The binder covers a largely nonpolar surface on a universal stress protein family protein from Clostridium. This surface comprises a strand near the target's C terminus, the loop leading into it, and the end of a neighbouring helix. All structures and effects on binding described here are computed predictions, with no experimental measurement behind them.

Target sequence: MEKKRILVPLDETERSMHSLDCLKKLFPKDEVQLTLMYVSEIIIANDMVVSNDRVVMAQERGKNILDRAEKEIQGYEVEKYCAFGYVADEILKKSSRDKFDMIIMTKSNKKGLARMIGSVTSKVLRNSQILVIIVPE

Starting binder, a 67-residue minibinder: QGLKIILKIQDFPEGPFDLDDEESVEEALKYLDELEKKVSKAQRPGVRYFKEVIKRELERVEEEKKQ

In silico complex, binder last:
């Protein structure tokens, strides 16, 4: 009876934390193992120099978000994972590489300049090879 | 404050499903039954597991309806 592996992408928004409420309601602690994932959108392009301070700050933001999320789901078997890159691409890459059973995520916040971020859910849904559960809140 | 979810693989229509509504949960189970037939061997265990999760939700909703 191997635990099912769930990938849980999170961002800076409170809305993304609603995936954790879904997890607690639906999935017993002894049935699942969770990977909480944060993607920093620092894209290292050819010939670009990214300052060390920007990388360190991005790593600290990711750590803080994932640490807060981990506190919300105490008792679950949890891994925390940070990546850099395009958000949907990194999510899909992680899901394929590590053979998850499903992805649980919220729809991205679309206020302000978040239009490009709003397409993350669409790209994951279109391209995922595994079940995707969207919490629409 | 019912939990609502959208389920998706590929372009098949998948919700939203209201997990506090018995008819909606039954629709989600029908969708998952069809999905199990269409997905790859690698995807099937995750779909089967989630079917069991949703079956437990149906039992909860049916019990609450009797009150």

The binder's first strand pairs with the target strand through backbone hydrogen bonds from binder I6 and K8 to target I134 and V132. Its second helix lays Y49, F50 and V53 around target F27, while binder R56 forms a salt bridge with target E31. Each mutant is made from, and compared with, the current lead, initially this starting design.

The first mutant combines L to V at position 7, V to L at position 53 and R to G at position 56, and it ranks lower. The shorter V7 keeps target I133 but loses L131, while binder L53 still meets target L26 and F27. G56 gives up the contacts with target P28 and E31, and glycine may also loosen the helix. The individual effects cannot be separated.

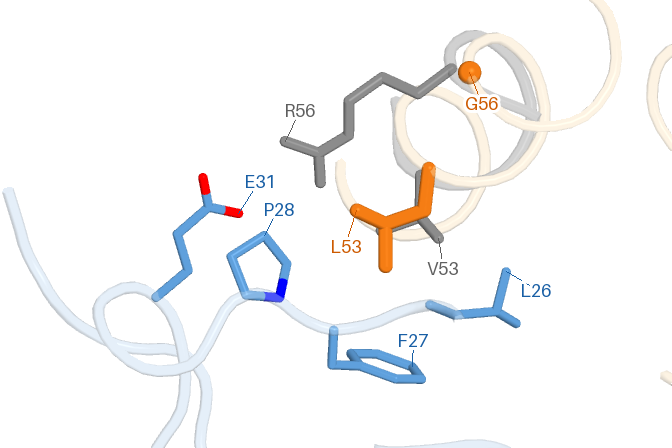
V to L at position 53 and R to G at position 56, with old side chains gray, new ones orange, and target L26, F27, P28 and E31 blue. Throughout, dashed lines are the polar contacts of just the one model drawn; the discussion ignores those that don't recur across predictions.

With K to R at position 4, L to I at position 7 and Q to H at position 43, the rank is about the same. Binder R4 rests on target P136 as lysine does, and I7 keeps target I133 while losing L131. H43 trades a hydrogen bond to the target Q129 backbone for contact with I130. None of these changes is kept.

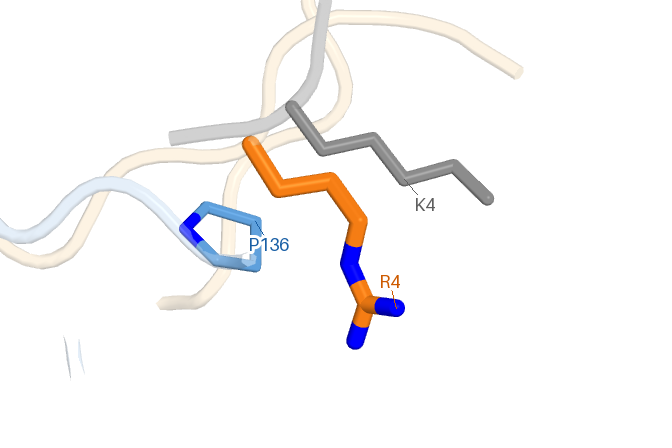
K to R at position 4, beside target P136.

Changing L to W at position 7, F to I at position 50 and V to I at position 53 gives a mutant that ranks far worse. Binder positions 7 and 50 both lose target L131, although I53 stays against target L26 and F27. The binder shifts, and its backbone hydrogen bonds to target V132 and I134 disappear. Disrupted strand pairing plausibly explains the drop, though no single change can be blamed.

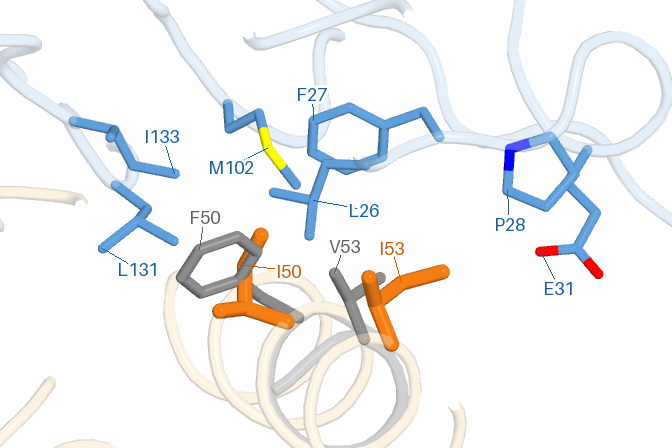
F to I at position 50 and V to I at position 53, among target L26, F27, M102, L131 and I133.

Q to R at position 10 leaves the rank essentially unchanged. The binder's glutamine only grazes target L125, whereas R10 makes a backbone hydrogen bond with target S128 and another hydrogen bond to Q129. Such polar contacts on a loop may do little more than replace bonds to water.

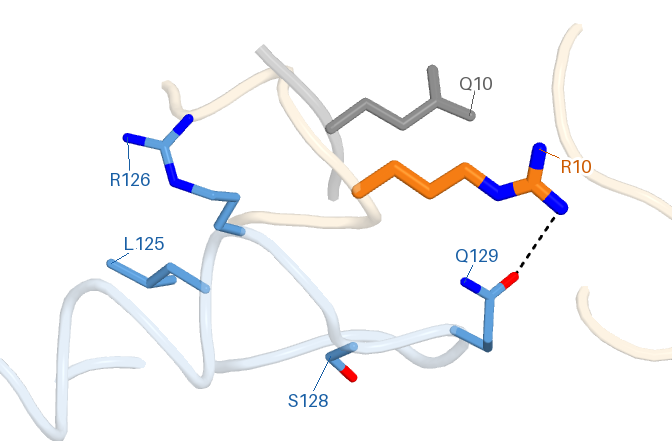
Q to R at position 10, near target L125, R126, S128 and Q129.

I to L at position 9 also ranks level with the current lead. Leucine retains the contacts with target I130 and L131 and adds Q129. The two side chains are alike in size and hydrophobicity, which probably makes them interchangeable in this binder loop.

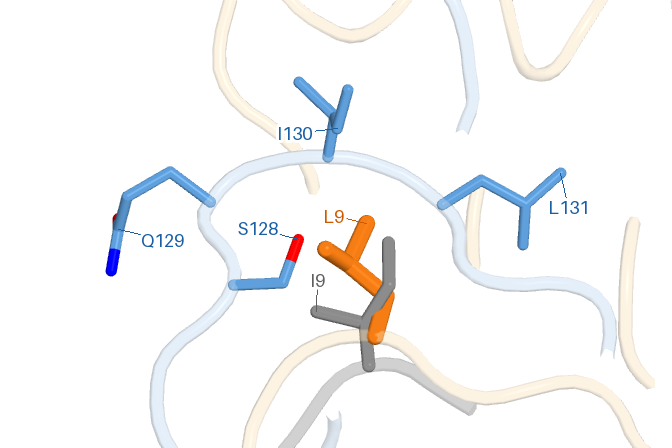
I to L at position 9, with target S128, Q129, I130 and L131.

The mutant with Y to Q at position 49 ranks far lower. In the current lead, this helix tyrosine lies against target K4, F27, E31, V32 and M102 and hydrogen bonds to E31. With glutamine, the binder can no longer be placed reliably on the target. Glutamine can form hydrogen bonds but lacks a broad ring, so the aromatic packing appears to anchor the helix.

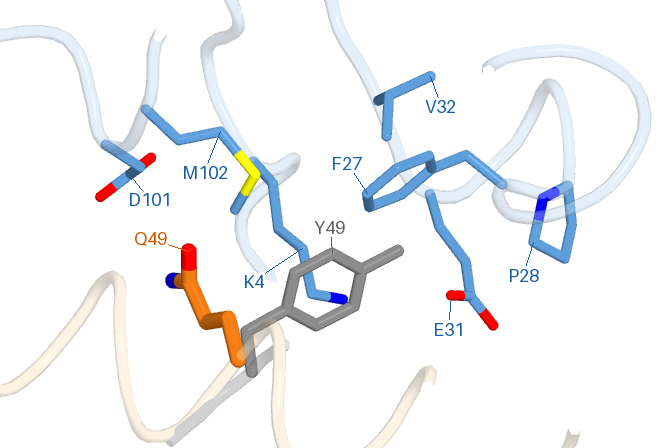
Y to Q at position 49, surrounded by target K4, F27, E31, V32 and M102.

L to M at position 19, Y to E at position 49 and R to V at position 56 together rank far worse. The original residues touch target L26, the pocket beside F27, and P28 and E31, respectively. The mutant has no dependable bound arrangement from which to read new contacts. Given the previous mutant, losing the tyrosine ring could be enough to account for this.

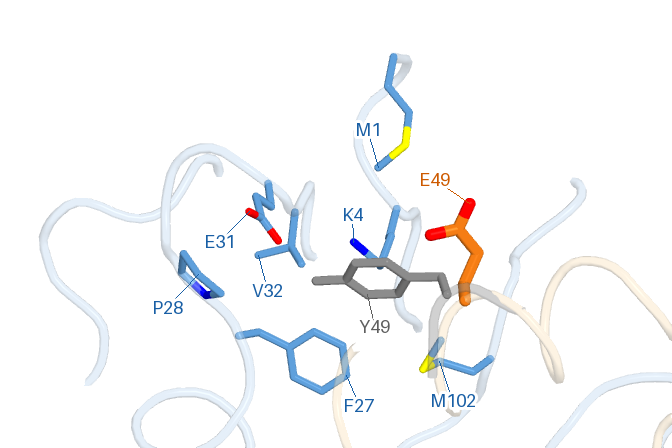
Y to E at position 49, with target K4, F27, E31, V32 and M102.

A mutant carrying I to V at position 6, K to H at position 8 and R to E at position 56 ranks worse. Both strand hydrogen bonds survive and H8 still touches target L125, but the smaller V6 loses its packing against target I134. E56 holds no lasting contact, and binder I9 moves from target L131 to Q129. Thinner packing and the reversed charge may each contribute.

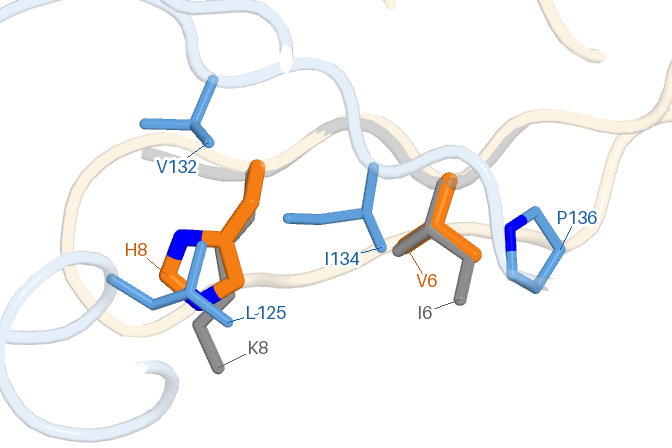
K to H at position 8 and I to V at position 6, along target L125, V132, I134 and P136.

On its own, R to E at position 56 ranks lower. Arginine lies on target P28 and pairs with E31, and glutamate does neither. A likely cost is the placement of a negative charge near the target's own carboxylate. The starting design remains the current lead.

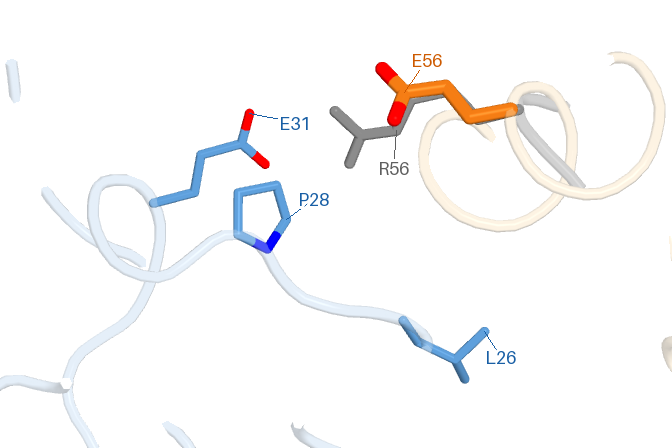
R to E at position 56, near target L26, P28 and E31.

Combining Q to R at position 10, S to K at position 40 and G to A at position 46 yields a mutant that ranks higher and becomes the current lead. Binder A46 settles against target D101, which glycine only brushes, and alanine may also steady the helix. R10 skims the target loop, and position 40 has no stable contact before or after. The gain comes despite binder Q43 losing its bond to target Q129 and binder F50 losing target M102. R10 alone is neutral in the starting design, which points toward the other changes or the combination.

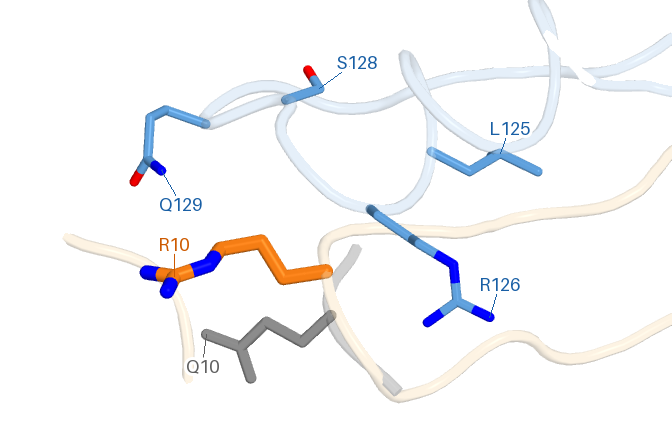
Q to R at position 10, alongside target L125, R126, S128 and Q129.

A to K at position 46, Y to F at position 49 and F to Y at position 50 jointly rank far lower. K46 leaves target D101, and F49, lacking the hydroxyl, loses target E31 and V32. Y50 hydrogen bonds to the backbone of target D101 and L131 but abandons F27 and I133. The binder shifts, with its K4 and I6 now pairing with target I134 and V132. The new bonds apparently do not make up for the displaced helix and altered strand register.

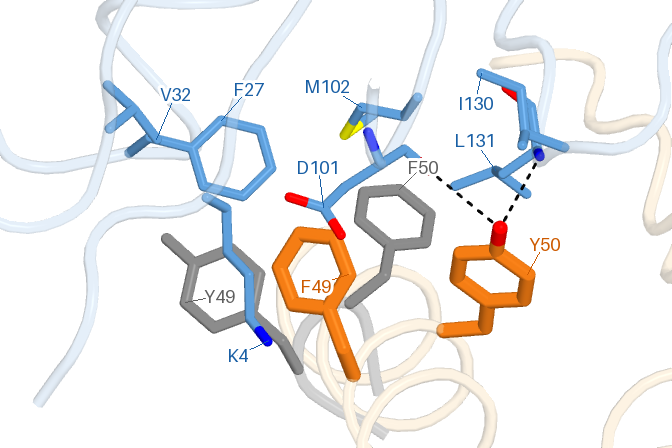
Y to F at position 49 and F to Y at position 50, among target K4, F27, V32, D101, M102 and L131.

Q to H at position 43 makes no appreciable difference to the rank and is not retained. Both side chains rest against target I130, suggesting that either moderately sized polar residue serves at this point on the binder helix.

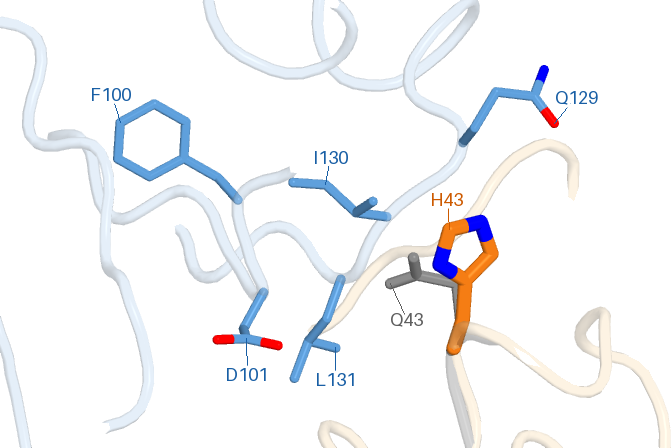
Q to H at position 43, near target D101, Q129, I130 and L131.

With R to D at position 56, the design ranks worse. Aspartate loses the contact with target P28 and the salt bridge to E31. The outcome matches that of glutamate and supports the inference that an acidic side chain is unwelcome near target E31.

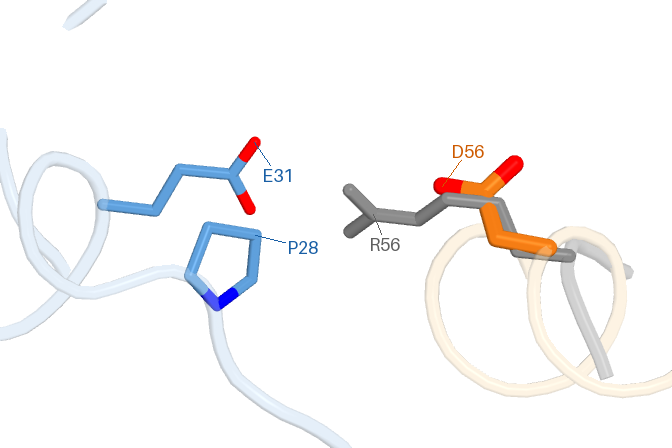
R to D at position 56, with target P28 and E31.

The mutant with I to Y at position 9, G to A at position 15 and Q to H at position 43 ranks better, and all three changes carry forward. Y9 lies against target Q129 and I130, where isoleucine meets I130 and L131. H43 stays on target I130, and A15 has no persistent target contact. Binder L3 gains target K25 and binder R10 gains target Q129, while binder L19 loses target L26. Since H43 alone is neutral, the broad tyrosine ring or a stiffer backbone at position 15 may be responsible, but neither is isolated.

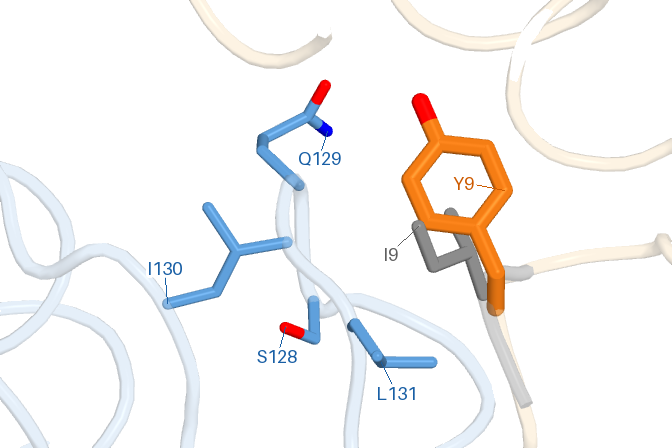
I to Y at position 9, beside target S128, Q129, I130 and L131.

L to K at position 35, K to G at position 40 and E to L at position 57 produce a mutant that ranks far worse. Position 35 loses a faint contact with target L131, position 40 remains out of steady contact, and L57 only grazes target K25 and L26, whereas glutamate rests on L26. These small differences hardly explain so large a fall. A charge replacing a helix leucine, or a more flexible loop, might disturb the binder's own fold.

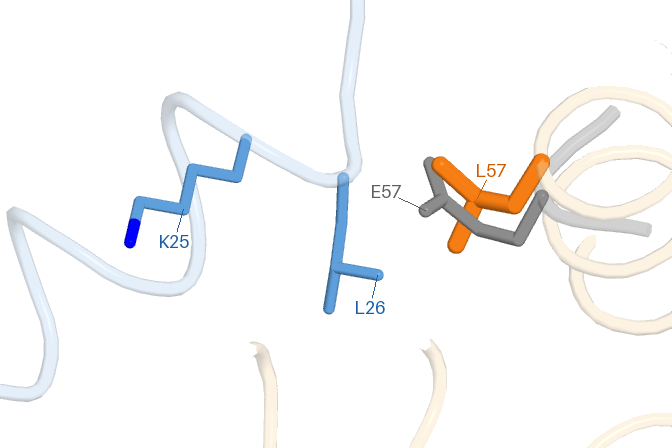
E to L at position 57, next to target K25 and L26.

V to A at position 39 ranks higher, and this mutant becomes the current lead. Neither residue holds a contact with the target, so the effect is presumably indirect. Binder H43 gains a hydrogen bond to the backbone of target Q129, while binder Y9 ceases to touch that residue. A smaller side chain in the loop may let the adjoining helix seat more favorably.

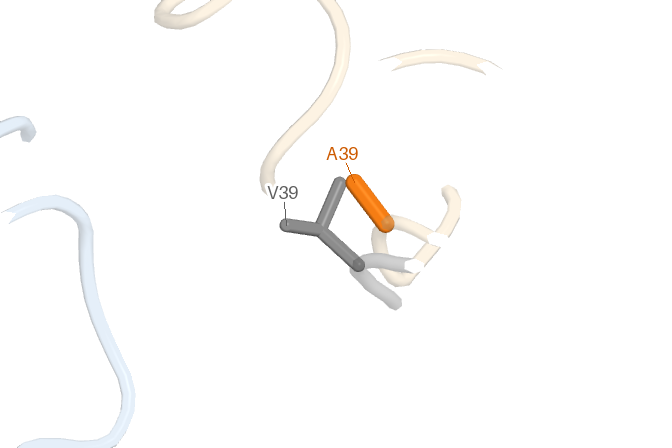
V to A at position 39, with no target residue near enough to be drawn.

When I to Y at position 5, Y to I at position 9 and V to W at position 53 are made together, the design ranks far lower. Y5 leaves target I133 for L26, V135 and P136. W53 hydrogen bonds to the target L26 backbone but loses F27, while I9 keeps target I130 and L131 and adds Q129. Among other rearrangements, binder L3 moves from target C22 and K25 to P136. The two large rings may overfill sites suited to compact side chains, although their effects are not separated from the change at position 9.

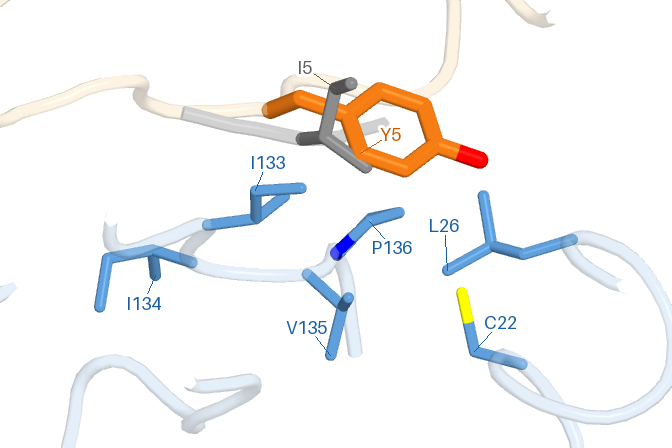
I to Y at position 5, among target C22, L26, I133, V135 and P136.

R to W at position 56 ranks about even with the current lead, which keeps its arginine. Tryptophan maintains no contact with target P28 or E31, so the salt bridge appears dispensable in this design. The lower ranks with glutamate and aspartate are thus better explained by their negative charge than by the missing arginine.

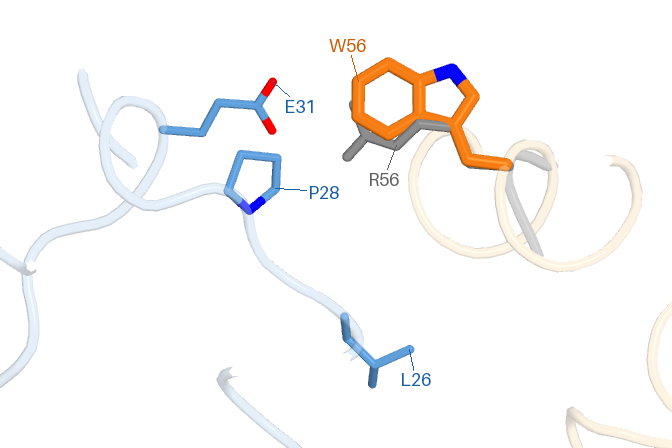
R to W at position 56, near target L26, P28 and E31.

Changing K to W at position 8 makes the design rank worse. Tryptophan preserves the backbone hydrogen bond with target V132 and the contact with L125, and it adds packing against target R126 and V132. The contacts do not account for the decline, and lysine stays.

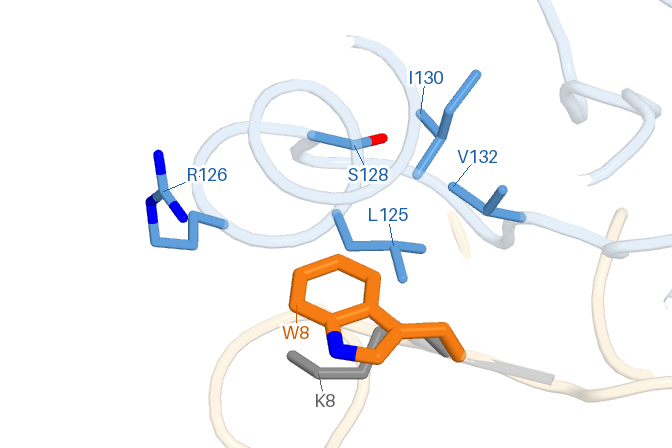
K to W at position 8, with target L125, R126, S128, I130 and V132.

The best design overall is the mutant that introduces V to A at position 39. It also carries Y9, R10, A15, K40, H43 and A46, ranks far better than the starting design, and has a confidently predicted interface.

Final binder sequence: QGLKIILKYRDFPEAPFDLDDEESVEEALKYLDELEKKAKKAHRPAVRYFKEVIKRELERVEEEKKQ

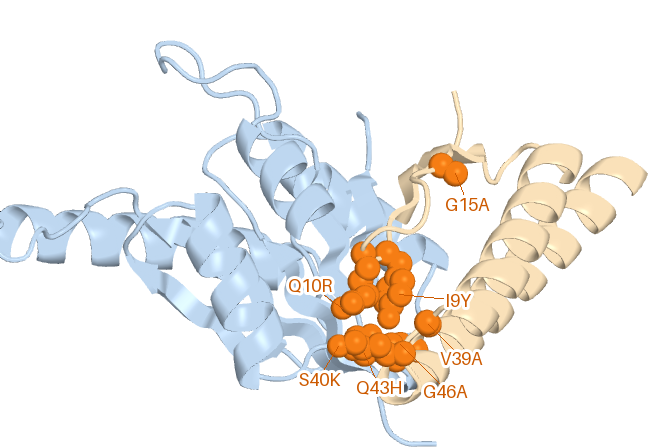
The whole final complex, with the target pale blue, the binder pale orange, and side chains that differ from the start as orange spheres.

For this target, the predictions favor a binder that pairs a strand with target V132 and I134 and covers the adjacent nonpolar surface with a helix. Binder I6 and K8 supply the backbone pairing, I5 and L7 present aliphatic side chains to target I133, and binder L3 covers target C22, K25 and L26. On the binder helix, the favored pattern is tyrosine at position 49 for the pocket around target F27 and E31, phenylalanine at 50 against target F27, L131 and I133, and a compact valine at 53 over target L26 and F27. Position 49 has the most direct evidence, since positions 50 and 53 change only in combinations.

Around the target loop from Q129 to L131 and the nearby D101, the higher-ranking designs use binder Y9, R10, H43 and A46, all gained in groups. Alanine at position 39 helps by itself without steady target contact. The predictions disfavor glutamine at position 49, acidic residues at 56 and tryptophan at 8, as well as combinations that put bulky rings at 5, 7 or 53 or disturb the strand pairing. Added contacts alone do not ensure better predicted binding.